Minibinder design review: Eubacteriales phosphoenolpyruvate--glycerone phosphotransferase

The binder covers a mostly helical surface of phosphoenolpyruvate--glycerone phosphotransferase from Eubacteriales, where isoleucine and leucine side chains lie alongside a glycine-rich loop and several arginines and lysines.

Target sequence: MEKIKTDVLKQMFLDGARLIIEKEPYLTEIDSVIGDGDHGEGMKRGCEALIKILETENYVYVDELCRAVSIELIKTMGGASGIIFGTMFLGGISSLGHQEYATAPQIADYFWNGEQAIERRGKARPGQKTMLDALYPACVEMKKAVLETSNIIEVLKRGYQAAVQGVADCRNFQSGIGRSRNFKEKTLGIPDPGAVSVSLWFQAFCLSVDK

Starting binder sequence: SDEKRIIRLLIEATKERIKNFLKEKGVTEFDIDDYDVDDPNFKDKIMEALKPYLSPKDLKQVEEAVEFMIEFAQ

Predicted complex (target, then binder):
């Protein structure tokens, strides 16, 4: 698969939203230990809203689809997660162009520029026990992969594998924001819930396009 | 430019989220559109205006959204 059409990309977002809803109890469990316990419910709320609009609306162009996904998450997910995941999917839209498909380099640039928008606008960096701990290595790996292949399935699989490694690695990081020292002993070895959510998006993306 | 349009969409969606949150909490004496994101006191003015109406937890949710709006505008 060297080009991904808008309707296939829409199915990727639907499958991602469904997987996150399925995994909401796990996200809530780990967030109750590390954070304030609302990440899973916020993700579920945003993903339920996203499924409703994507099942009822048709999109011709990849940039318009991704814009609609991003805005819906910002409006409905709540908390910082809604803004951050909305920015993840909005920030790189210019890389897709106004067209009915995307290529592997365009997909890699899309996610890369989304990651960069989060860093720039959220003043966040990888290594601070945030969702960037999965997204950054995924994006770096996808940018490497497109130098070696034009196959979108292979690029997304490499991104997913790097995201999974980033989730594992962040288990050893200290929280940069929103956590007290008193909870760090209980959270040692627990991954960041936002990073897990990123890995779930990429997991579903791989399974969706490999059908 | 596409970058400027994306930033405007992010700011507008975030304003809509704040409006919906305040409506849900029954706050009617505040309108985010009365405030200028380019005002250096934007955040402080909003937080002082909302302090009498919101719990500390709810106020923090608005503060986080306001901080993102400021970052988007820069």
């Amino acid at each position: 698969m060297e080009k991904i059409k808008t309707d296939v990309l829409k199915q990727m977002f639907l499958d991602g939203a469904r997987l996150i809803i399925e995994k909401e109890p796990y996200l809530t469990e780990i967030d109750s230990v590390i954070g304030d316990g609302d990440h899973g419910e916020g993700m579920k709320r945003g993903c339920e809203a996203l499924i409703k609009i994507l099942e009822t609306e048709n999109y011709v162009y990849v940039d318009e689809l991704c814009r609609a996904v991003s805005i819906e998450l910002i409006k409905t997910m709540g908390g910082a997660s809604g803004i951050i995941f909305g920015t993840m999917f909005l920030g790189g839209i210019s890389s897709l162009g106004h067209q009915e498909y995307a290529t592997a380099p365009q997909i890699a640039d899309y996610f890369w520029n989304g990651e960069q928008a989060i860093e720039r606008r959220g003043k966040a960096r990888p290594g601070q026990k945030t969702m960037l701990d999965a997204l950054y290595p995924a994006c770096v790996e996808m940018k490497k992969a497109v130098l070696e292949t034009s196959n979108i399935i292979e690029v997304l699989k490499r991104g997913y594998q790097a995201a999974v490694q980033g989730v594992a690695d962040c288990r050893n990081f200290q929280s940069g924001i929103g956590r007290s020292r008193n909870f760090k002993e209980k959270t040692l070895g627990i991954p960041d819930p936002g990073a897990v959510s990123v890995s779930l998006w990429f997991q579903a993306f791989c399974l969706s396009v490999d059908k | 430019s596409d970058e400027k349009r994306i930033i405007r969409l992010l700011i507008e969606a975030t304003k809509e989220r704040i409006k919906n949150f305040l409506k849900e909490k029954g706050v009617t004496e505040f309108d985010i559109d009365d405030y200028d994101v380019d005002d250096p006191n934007f955040k402080d003015k909003i937080m002082e205006a909302l302090k009498p109406y919101l719990s500390p937890k709810d106020l923090k949710q608005v503060e986080e959204a306001v901080e993102f709006m400021i970052e988007f505008a820069q």

The 74-residue binder meets this surface with helices 1 and 3. Each candidate is compared with the baseline, the best design up to that point. All structures and effects described here are model predictions, untested by experiment.

1. R17T underperforms the starting design in silico. R17, on binder helix 1, lies against target G78, G79 and I83 and hydrogen-bonds to the G79 backbone. With threonine the model cannot place the binder reliably, perhaps because the short, branched side chain fails to reach that loop. The starting design remains the baseline.

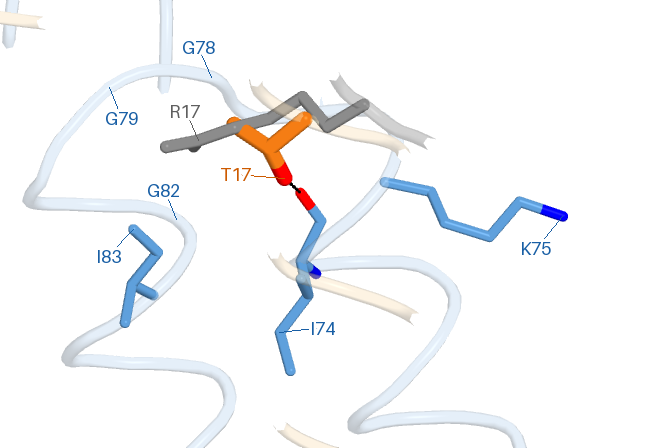
Binder mutation R17T, with the old side chain in gray, the new one in orange, and target residues including G78, G79 and I83 in blue. Dashes in these pictures mark polar contacts in a single prediction; the discussion ignores those that don't recur across predictions.

2. R17Q is far more likely to bind, by the model, and becomes the baseline. Glutamine keeps arginine's packing partners and hydrogen-bonds to the target backbone at I74 as well as G79. Its neutral amide can both donate and accept hydrogen bonds, which probably suits this exposed backbone. Elsewhere, binder L10 and T14 gain packing against target T87 and I83, respectively, and binder N20 bonds to the backbone of target K75.

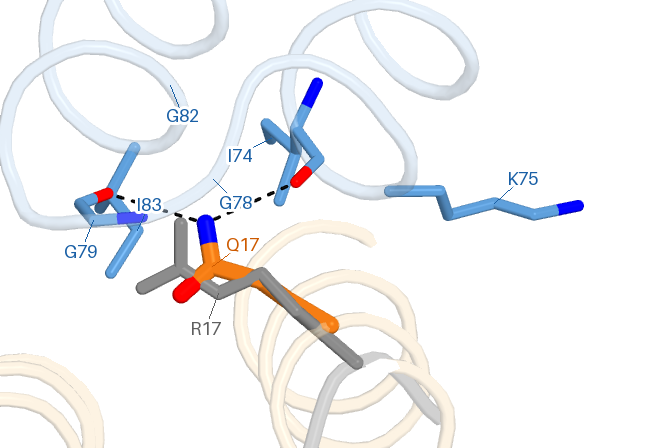
R17Q beside target I74, G78, G79 and I83.

3. F68L underperforms by a wide margin in silico and is dropped. F68, on binder helix 3, rests against target A80, I83, I84 and G122, whereas the leucine variant has no dependable predicted pose. Leucine is also hydrophobic, so the patch seems to need the size or flat face of the ring.

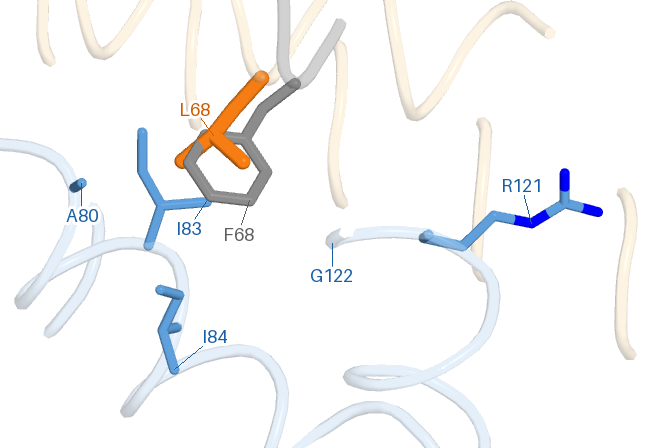
F68L with target A80, I83, I84 and G122.

4. Q17V leaves the design far less likely to bind, by the model, so Q17 stays. Valine's side chain cannot replace the hydrogen bonds to the backbone of target I74 and G79, and the binder's placement becomes uncertain. As with threonine, a short, beta-branched residue appears ill suited here.

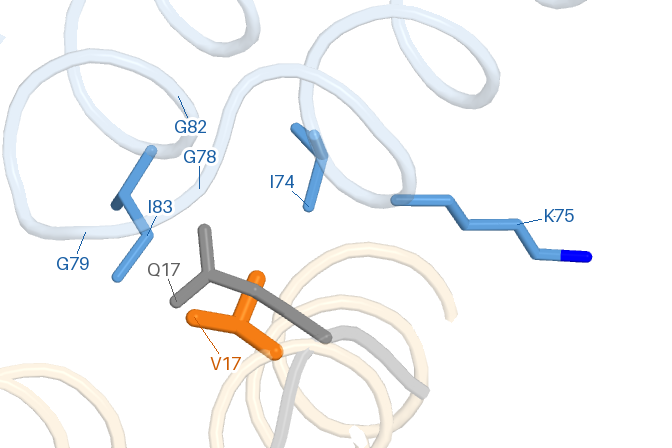
Q17V near target I74, G78 and G79.

5. Q17Y heavily underperforms the baseline in silico and is set aside. Tyrosine leans on target K75 and G78 but loses glutamine's backbone bonds, and binder F68 loses touch with target G122. New contacts from binder D2 to target S94 and from binder I7 to target R121 do not compensate. Bulk at position 17 is apparently no substitute for a well-placed amide.

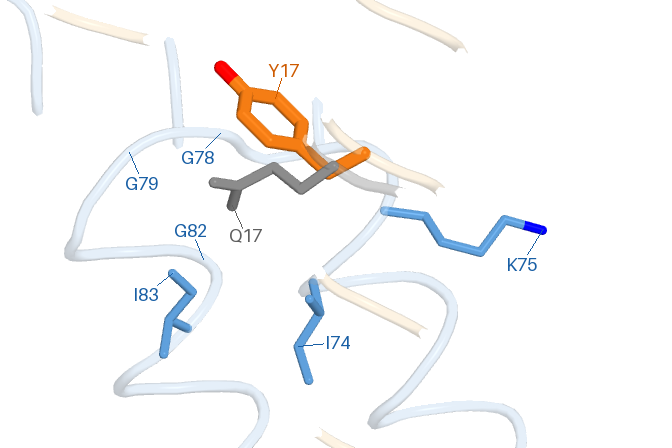
Q17Y alongside target K75, G78 and G79.

6. I6F outperforms the baseline in silico and is carried forward. On binder helix 1, isoleucine contacts target L90 and I93; phenylalanine keeps L90 and trades I93 for G91 and A117. The ring plausibly fills the space over these small residues. Binder I7 also comes to rest against target R121.

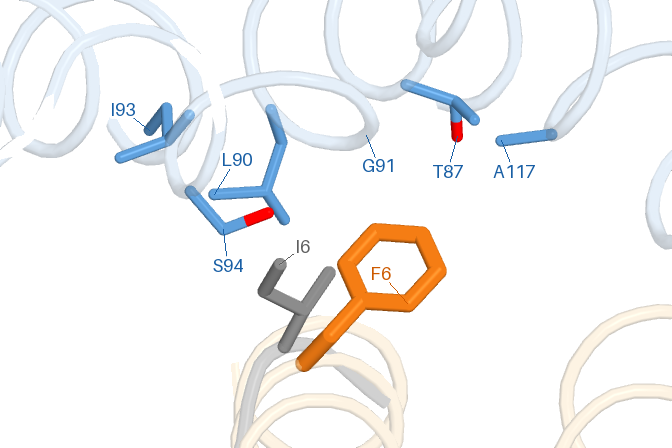
I6F among target L90, G91, I93 and A117.

7. E71L makes no appreciable difference in silico, and the baseline keeps E71. Either side chain at this helix 3 position lies against target K123, which suggests that the negative charge is dispensable in this setting.

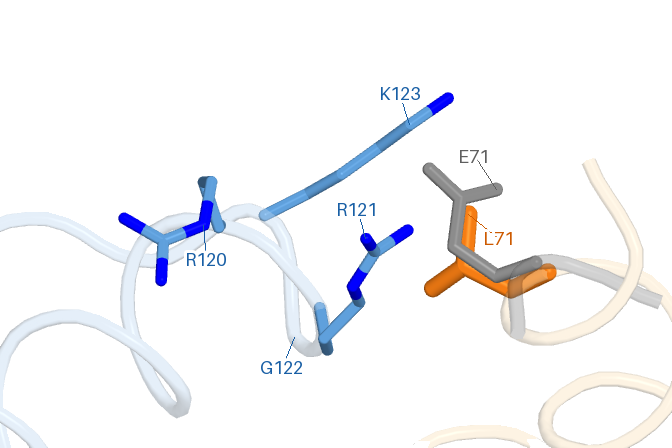
E71L next to target R121, G122 and K123.

8. F6M is about as likely to bind as the baseline, by the model, and F6 is retained. Methionine preserves the packing with target L90 and G91 but not A117. A long, flexible hydrophobic chain seems able to stand in for the ring.

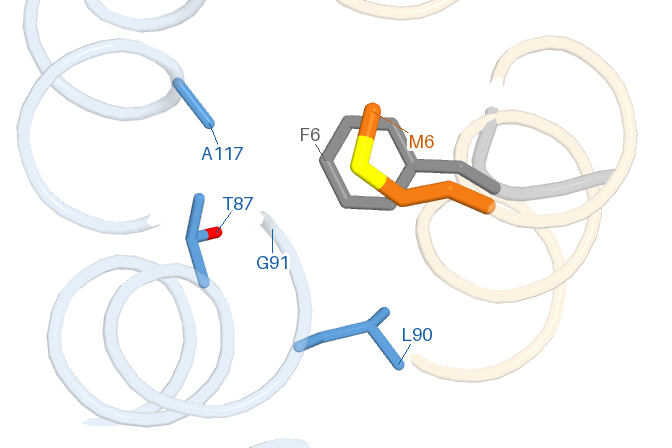
F6M with target L90, G91 and A117.

9. With A65S, the model rates the design more likely to bind, and the mutation joins the baseline. Alanine on binder helix 3 only grazes target I83, and serine just brushes target G79 and I83. These marginal contacts do not explain the gain.

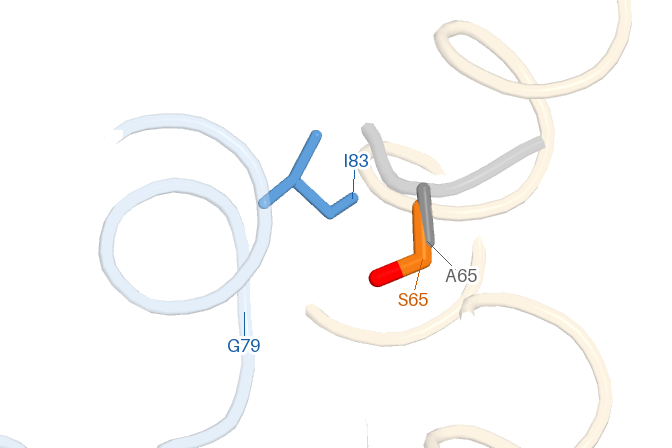
A65S near target G79 and I83.

10. E3W/F6V/E64F/E71Q underperforms in silico, leaving the baseline unchanged. On helix 1, W3 exchanges salt bridges with target R120 and R121 for packing against A117 and R121, while V6 keeps only target L90 among the ring's partners. On helix 3, position 64 stays at the fringe of target A80, and Q71 gives up the salt bridge that E71 now forms with target K123. Binder D2 and L10 gain contacts with target S94 and T87, respectively. Removing acids from beside a basic patch is a plausible cost, but no single mutation can be blamed.

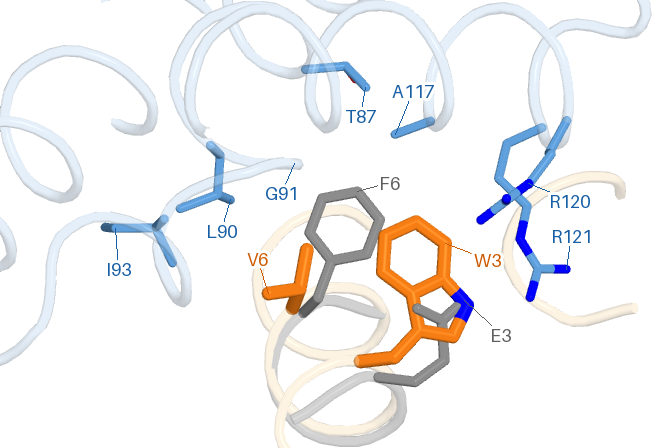
F6V and E3W with target L90, A117, R120 and R121.

11. F6I/I7D/L9E/E71L outperforms the baseline in silico, and the whole set is adopted. On helix 1, D7 replaces packing against target R121 with a salt bridge. E9 loses leucine's contact with target L90 but stays against target R67 and pairs with its charge. The restored I6 covers target L90, G91 and I93, while L71 trades the bridge to target K123 for packing against R121. Binder L10, A13 and Q17 also pick up target T87, I71 and I83, respectively. Matching acids to the target's arginines may drive the gain, although no mutation is isolated here.

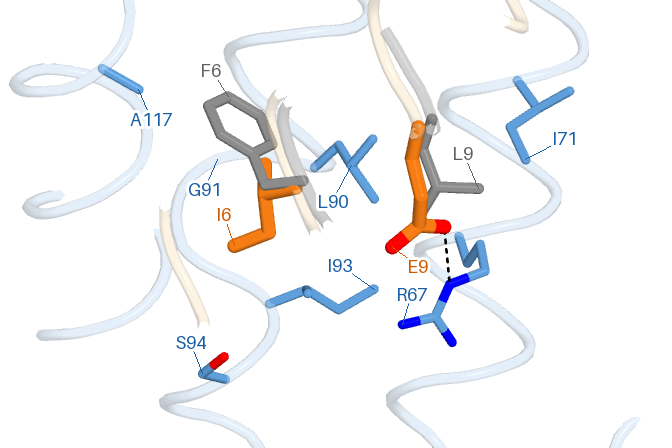
F6I and L9E with target R67, L90, G91 and I93.

12. A13V is less likely to bind, by the model, and is not kept. Alanine on binder helix 1 sits against target I71 and I74. Valine adds target K75, and binder E9 now touches target L90. Despite the added contacts, the branched side chain may crowd a spot where the helices approach closely.

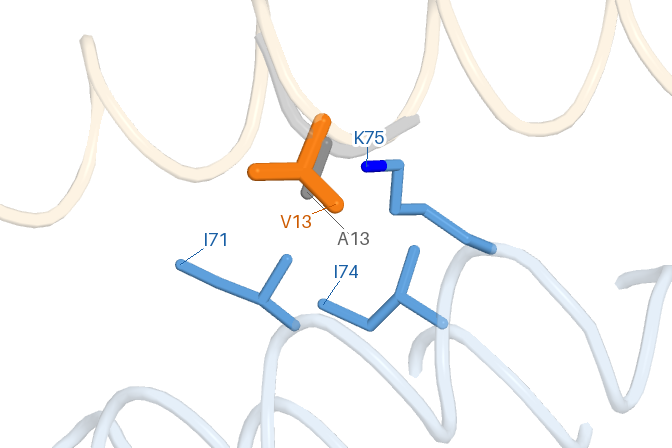
A13V facing target I71, I74 and K75.

13. E9V performs on a par with the baseline in silico, so E9 stays. Valine gives up the salt bridge and packing with target R67 and instead meets target I71 and L90. Hydrophobic contact may offset the lost charge pair.

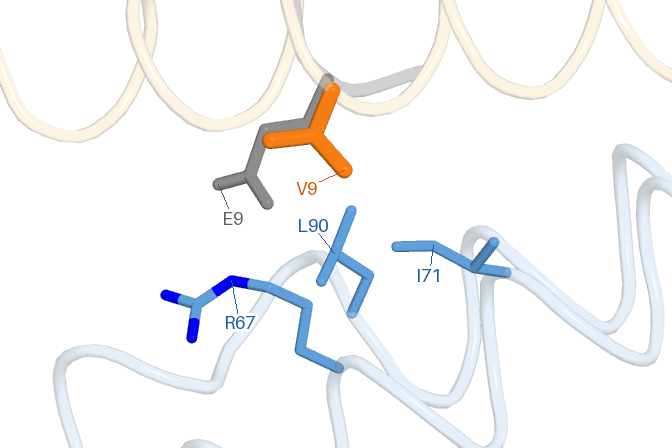
E9V among target R67, I71 and L90.

14. After D7T, the modelled likelihood of binding is essentially unchanged, and D7 is retained. A hydrogen bond replaces the salt bridge to target R121, which also gains a contact from binder L10. A neutral polar partner appears sufficient for this arginine.

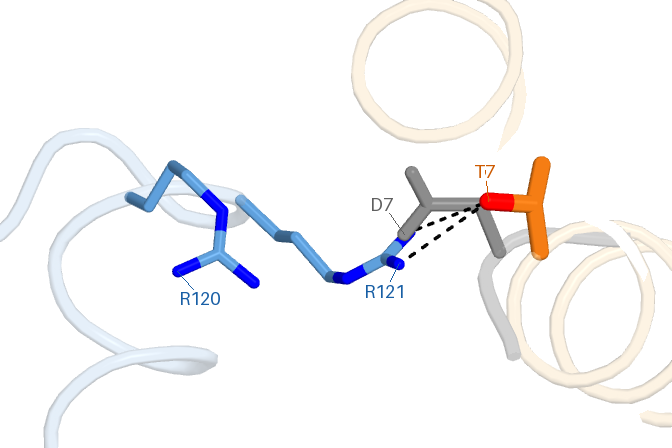
D7T beside target R120 and R121.

15. I6V roughly matches the baseline in silico and is not carried forward. Valine keeps target L90 but no longer reaches G91 or I93. Every residue tried at binder position 6 touches target L90, suggesting that this is the position's main job.

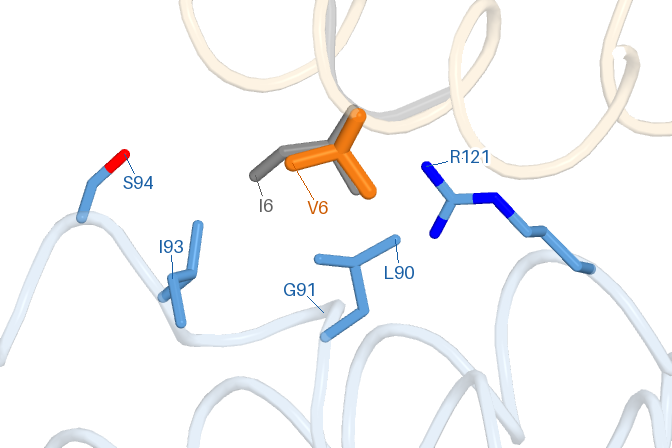
I6V with target L90, G91 and I93.

The best design overall is candidate 11, which differs from the start by I7D/L9E/R17Q/A65S/E71L. It far outperforms the starting binder in silico, and its interface is predicted with confidence.

Final binder sequence: SDEKRIDRELIEATKEQIKNFLKEKGVTEFDIDDYDVDDPNFKDKIMEALKPYLSPKDLKQVEESVEFMILFAQ

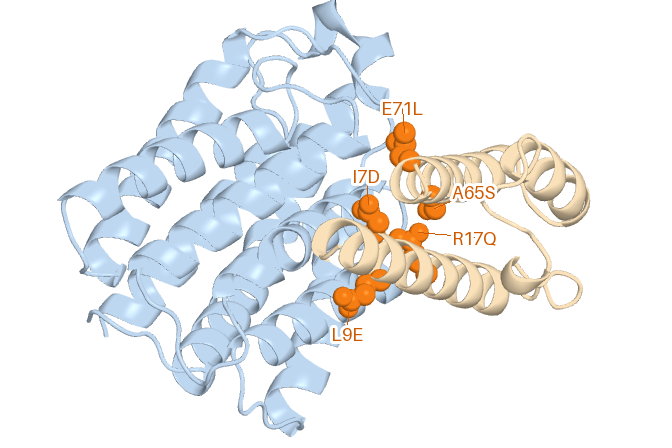
The final complex, with the target in pale blue, the binder in pale orange, and side chains that differ from the start as orange spheres.

Against this target, the predictions most strongly favor glutamine at binder position 17, bonding to the backbone of target I74 and G79, and phenylalanine at 68, covering target A80, I83 and I84. They also prefer a small alanine at 13 and, for unclear reasons, serine at 65. Binder L10, T14 and F72 supply further packing but are not varied in this series.

Other binder positions look more tolerant. Position 6 suits a hydrophobic side chain against target L90: phenylalanine beats isoleucine in a direct comparison and methionine matches phenylalanine, although the best design carries isoleucine. Acids at 3, 7 and 9 complement target R120, R121 and R67, yet threonine at 7 or valine at 9 does about as well, and 71 accepts glutamate or leucine. The model argues against arginine, threonine, valine or tyrosine at 17, leucine at 68 and valine at 13. More tentatively, it disfavors removing several acids at once from the face that meets the target's basic patch.